Our target was a bacterial AMMECR1 domain-containing protein, with this sequence: MSSTSDLVFSPAQREALLGLAWESIERGLHGERIRLDASHYDDVLGADGASFVTLNLSGNLRGCIGSLEAHQPLVLDVSSNAHSAAFRDPRFSPVSARDLPQLDIHISVLTPASPMTFRSEAHLIEQLQPGVDGLILSLGTQRGTFLPSVWESLPDARDFLQQLKRKAGLPADFWSDDVRVDRYSTVSVSR

Our starting binder was a nanobody of 121 residues: QVQLVESGGGLVQAGGSLRLSCTASGYIRSILAMAWYRQAPGKERELVAAIYMSGGIDYADSVKGRFTISRDNTKNTVSLQMDSLKPEDTAVYYCNAEILSPSGKFPVDFWGQGTQVTVSS

Residues are numbered sequentially along each chain, not by an antibody scheme. Every structure and binding effect here was computed, and none was measured.

Let's look at the site. Target loop residues P90, R91 and F92 met the binder's L32 from CDR1, Y52, M53 and S54 from CDR2, and E98 from CDR3. The rest of CDR3 ran past target T54, L61 and C64 and the helical stretch around S149 and E152. Target R166 and K167, also helical, met the binder's framework and the end of CDR3.

We began with A33G, in CDR1, and the prediction was far weaker binding than for the starting design, our first incumbent. The alanine had only grazed target R91, yet without it the binder could not be placed reliably. So slight a contact explains little; perhaps glycine loosened the loop.

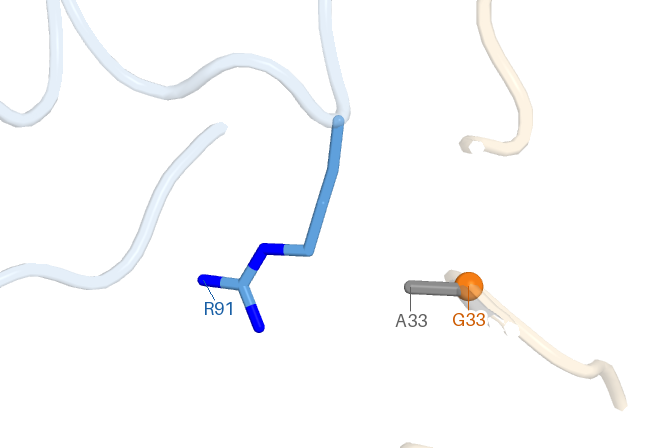
A33G is shown beside target R91, with the old side chain in gray, the new in orange and the target in blue. Throughout, dashed lines are the polar contacts of just the one model drawn; the discussion ignores those that don't recur across predictions.

For Y27M+L32W, the predicted affinity was severely compromised. In CDR1, Y27 had brushed target E152, while L32 had rested against target R91 and F92. The variant had no dependable binding mode. Tryptophan may have been too bulky for the leucine's place, though neither mutation was tried alone.

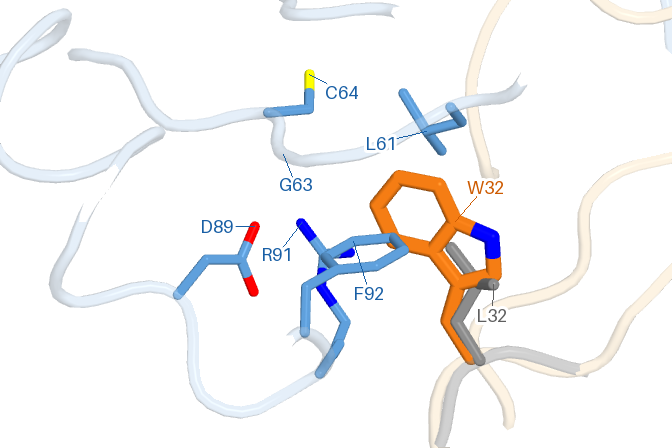
L32W is shown with target L61, D89, R91 and F92.

With L32R+F106Y, binding was expected to decrease sharply relative to the incumbent. Binder L32 had lain against target R91 and F92, and F106, in CDR3, against target T54 and S149. No convincing complex emerged. A positive charge beside the target's arginine seemed the likelier cause.

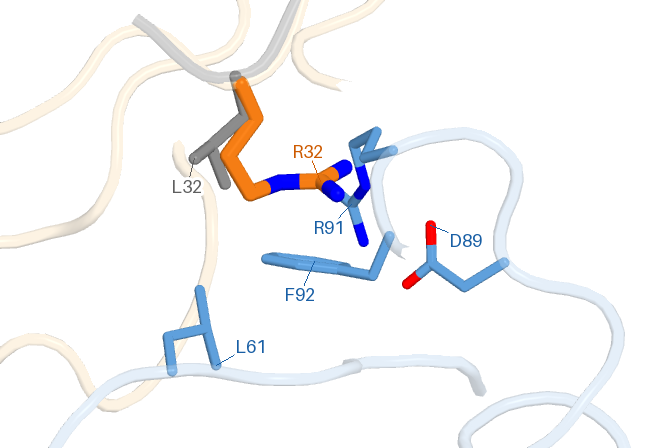
L32R appears among target L61, D89, R91 and F92.

For M53L+E98D, we expected stronger binding than the incumbent's. In CDR2, methionine had leaned on target F92, whereas leucine only skimmed R91. In CDR3, aspartate kept the salt bridge to target R91. A shorter acid may hold that bridge with less flexibility to lose, but the contacts did not reveal which mutation helped. Both were carried forward.

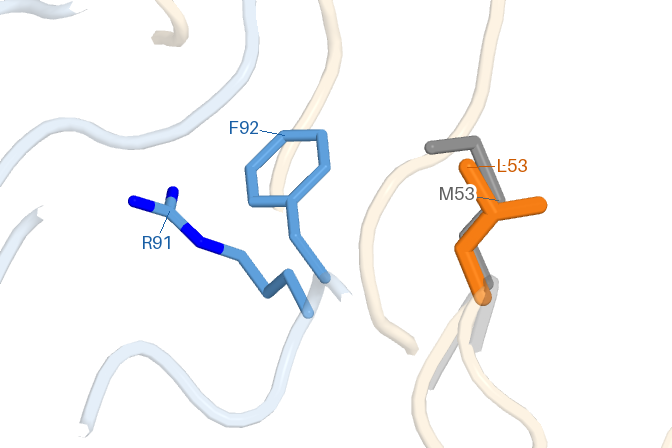
M53L is drawn with target R91 and F92.

The modelled affinity of L32R+L53R was badly compromised. Both binder leucines had sat by target R91, with L32 also against F92, and their replacement left the binder's position uncertain. Trading hydrophobic side chains for arginines next to another arginine plausibly brought charge repulsion.

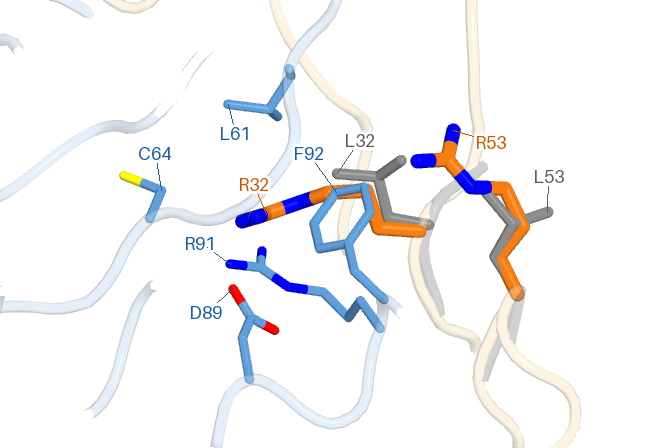
L32R+L53R is shown with target L61, D89, R91 and F92.

Once L53M+G104E was introduced, binding was expected to fall steeply. Binder L53 had lightly touched target R91, and G104, in CDR3, target E152; now there was no reliable fit. Methionine had been tolerated in the starting design, so suspicion fell on G104E, which could restrict the backbone and put one acid near another.

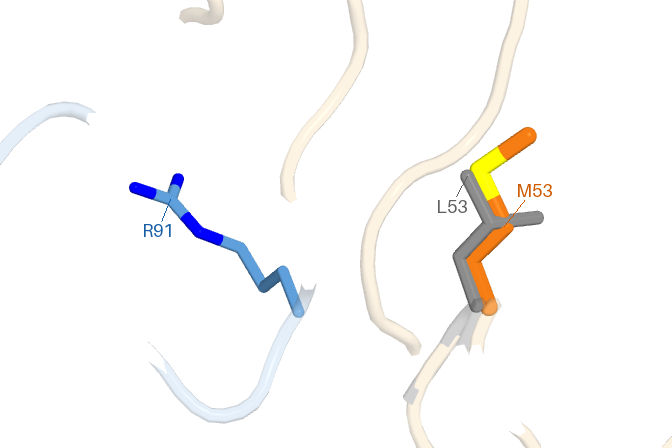
L53M appears beside target R91.

For F106G, we expected weaker binding than the incumbent's. The ring had covered target T54 and S149, and glycine made no lasting contact. Over in CDR2, S54 also lost its backbone hydrogen bond to target R91. Lost packing, a floppier CDR3, or both could have been responsible.

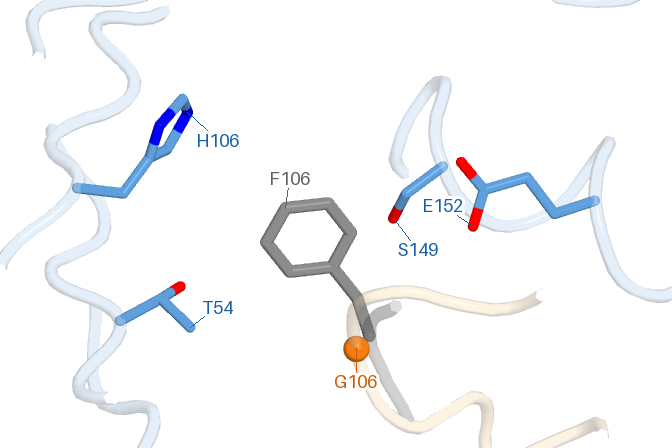
F106G is drawn with target T54, H106, S149 and E152.

For S30K, the predicted affinity was improved. Neither serine nor lysine at this CDR1 position touched the target consistently. In CDR3, however, S101 gained a hydrogen bond to target E152, and both S101 and P102 settled against that glutamate. The effect seemed indirect, by a route the contacts did not explain. K30 joined the incumbent.

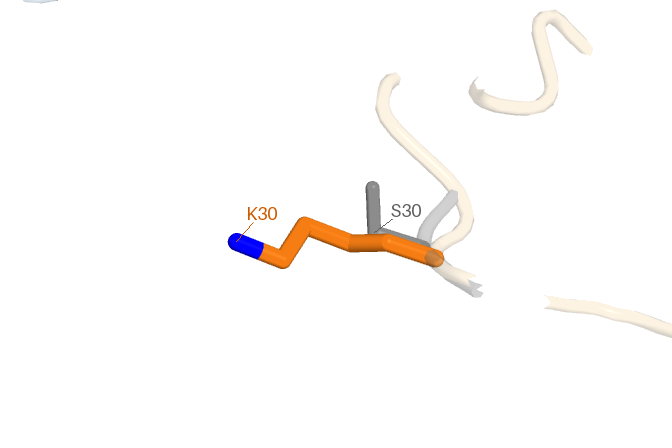
S30K is shown with no target residue near enough to draw.

With D98W+K105L, both in CDR3, binding was expected to drop far below the incumbent's. Binder D98 had nestled against target R91 and formed a salt bridge with it, while K105 had merely brushed target T54 and L61. The variant found no trustworthy placement. Replacing the arginine's acidic partner with a large neutral ring was the more obvious suspect.

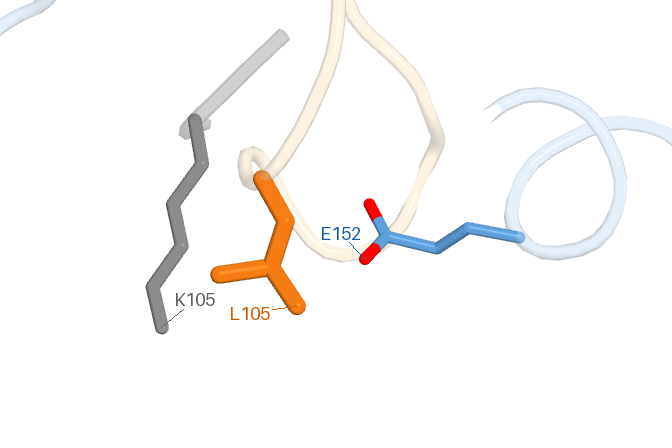
K105L appears with target E152.

For L100T+F106P, the prediction was weaker binding than the incumbent's. Threonine gave up the binder leucine's contact with target L61, and proline lay against target C64 and L147 instead of S149. Binder K105 gained a salt bridge to target E152, but S101 lost its hydrogen bond there, and A33 came away from target R91. Proline may have reshaped CDR3 unfavorably.

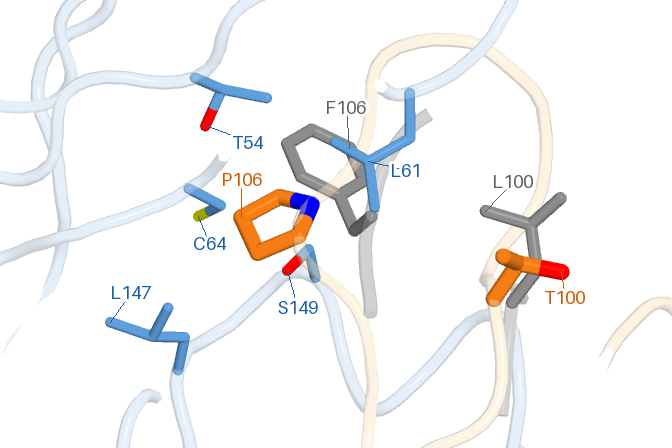
L100T+F106P is drawn with target T54, L61, C64, L147 and S149.

The computed affinity of S101N was heavily compromised. This CDR3 serine had sat against target E152 and hydrogen-bonded to it, and with asparagine the complex could not be modelled confidently. Asparagine can donate hydrogen bonds too, so the small size and short reach of the hydroxyl probably mattered.

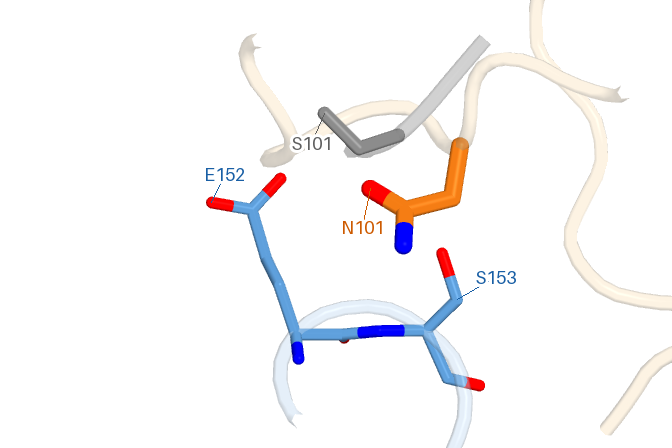
S101N is shown beside target E152 and S153.

Once I99L+L100S was made in CDR3, binding was expected to increase relative to the incumbent. Position 99 had no persistent target contact either way, and serine only grazed target L61, where leucine had packed. The gains lay elsewhere: binder R29 hydrogen-bonded to target N60, the K105 backbone to target N56, and L53 settled on target F92. Some packing against target R91 and E152 was lost. The loops may have seated better overall, and the pair was kept.

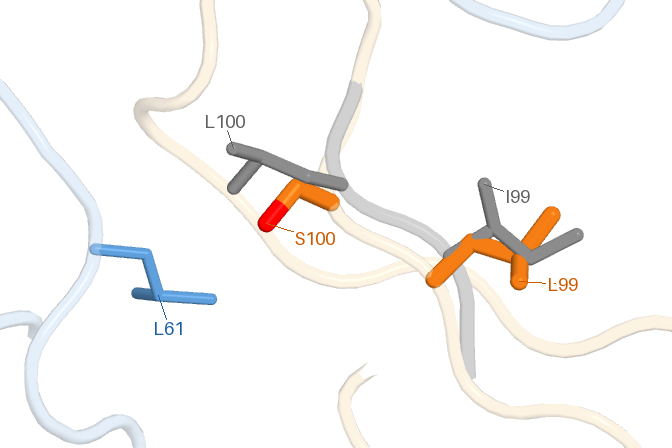
I99L+L100S appears with target L61.

For L53R alone, we expected weaker binding than the new incumbent's. Leucine had lain on target F92, but arginine found no stable partner. Its neighbor S54 lost its hydrogen bonds to target P90 and R91 and its contact with F92, although binder D98 gained packing against R91. A positive charge here apparently unsettled CDR2.

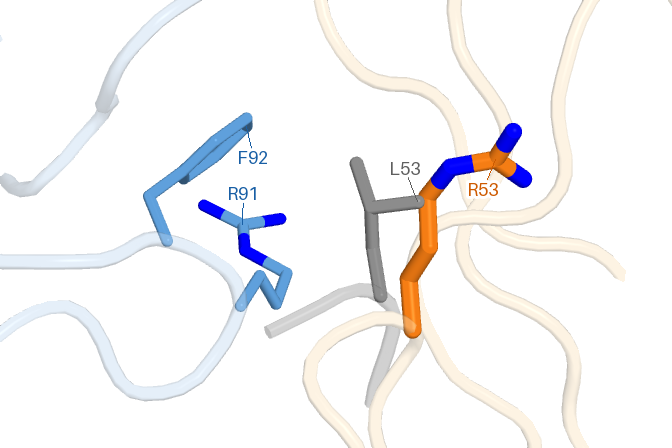
L53R is drawn with target R91 and F92.

For Y52F+S54L, the predicted affinity was greatly compromised. These CDR2 residues had held target P90, R91 and F92, with S54 bonding to the loop's backbone. Now the whole binder shifted: F52 met target R166 and G169, L54 met target Q142, and CDR1 lost contacts with target N60 and R91. Both mutations removed a hydroxyl, and the serine's may have been an anchor.

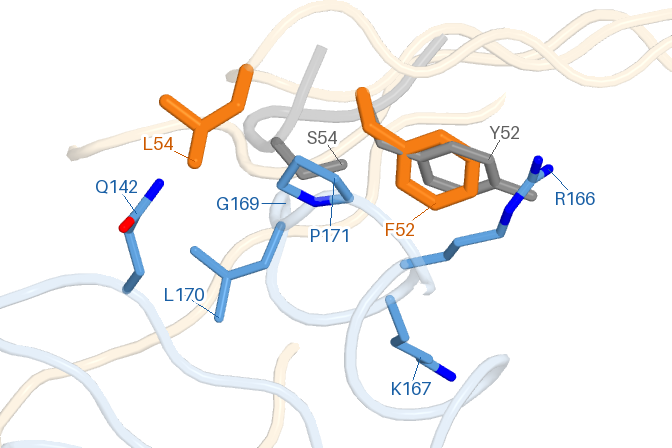
Y52F+S54L is shown with target Q142, R166, K167 and G169.

With L99I+F106Y, binding was expected to stay about level with the incumbent, which kept its place. Binder position 99 still made no regular contact. Tyrosine held on to target T54 and S149 but not H106, while binder S101 and P107 regained packing on target E152 and R91, respectively. This tolerance pointed to L32R as the problem in the earlier L32R+F106Y design.

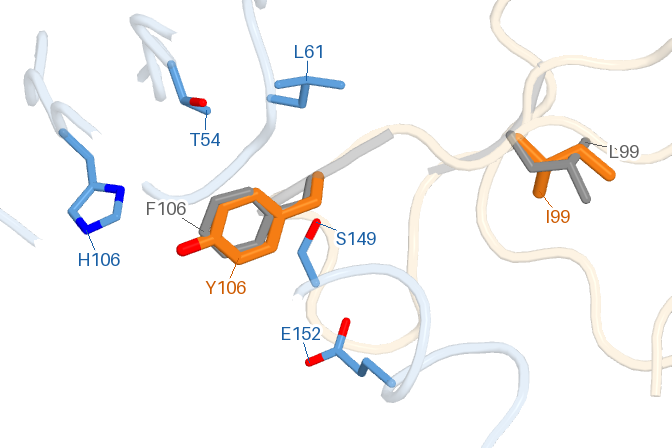
L99I+F106Y appears with target T54, H106, S149 and E152.

For K105H+F110G, we expected far weaker binding than the incumbent's. In CDR3, K105 had lain along target N56 and bonded to it through its backbone, and F110 had rested on target L154 and Q163. No credible arrangement remained. Removing that ring could have left a gap, although the histidine might also have contributed.

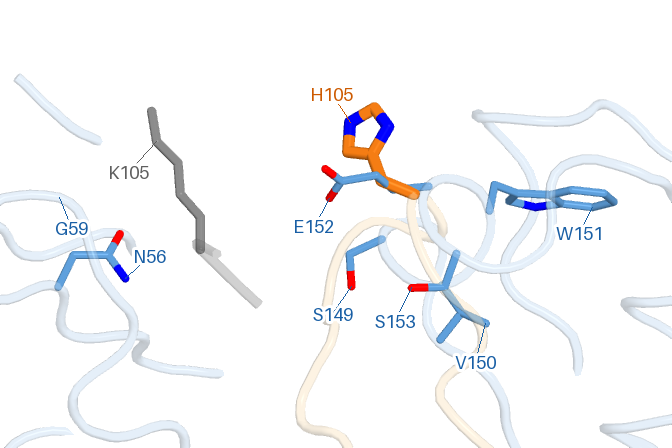
K105H is drawn with target N56, G59, S149 and E152.

The predicted affinity of F106S+D109E was essentially unaltered, and the incumbent stayed. In CDR3, serine only skimmed target L61, S149 and E152, while glutamate preserved the packing and salt bridge with target K167. Binder K105 lost its packing on target N56. So a ring at binder position 106 seemed dispensable here, unless the longer acid compensated.

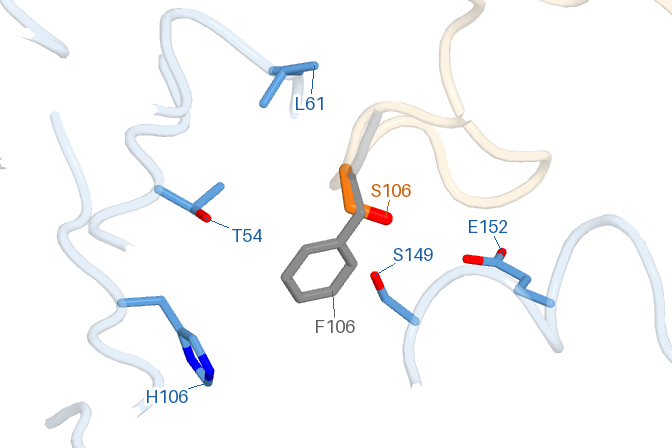
F106S is shown with target T54, L61, H106, S149 and E152.

The best design overall therefore carried S30K+M53L+E98D+I99L+L100S. Its interface was modelled with confidence, and it was predicted to bind far better than the start. Here is its sequence: QVQLVESGGGLVQAGGSLRLSCTASGYIRKILAMAWYRQAPGKERELVAAIYLSGGIDYADSVKGRFTISRDNTKNTVSLQMDSLKPEDTAVYYCNADLSSPSGKFPVDFWGQGTQVTVSS

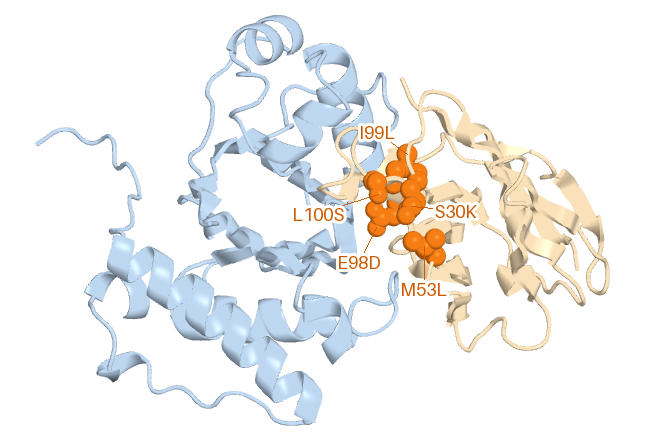
The whole final complex is shown with the target in pale blue, the binder in pale orange and the mutated side chains as orange spheres.

So what did this target want? Around its P90, R91 and F92, the predictions favored moderately sized hydrophobic residues at binder positions 32 and 53, tyrosine at 52, a hydrogen-bonding serine at 54, and an acid at 98 to pair with the arginine. Along CDR3, they favored serine at 101 facing target E152, either acid at 109 facing target K167, and probably phenylalanine at 110 against target L154 and Q163. Framework R45 and W111 held target R166 and K167 but were never varied.

Binder position 106 was more forgiving, accepting tyrosine or serine in paired mutations. The predictions also favored K30, and L99 together with S100, although these residues made little or no contact themselves. They went against arginine near target R91, glycine at binder positions 33 or 106, and asparagine at 101. Less certainly, because the mutations came in pairs, they went against tryptophan at 32 or 98, leucine at 54, glutamate at 104, proline at 106 and glycine at 110.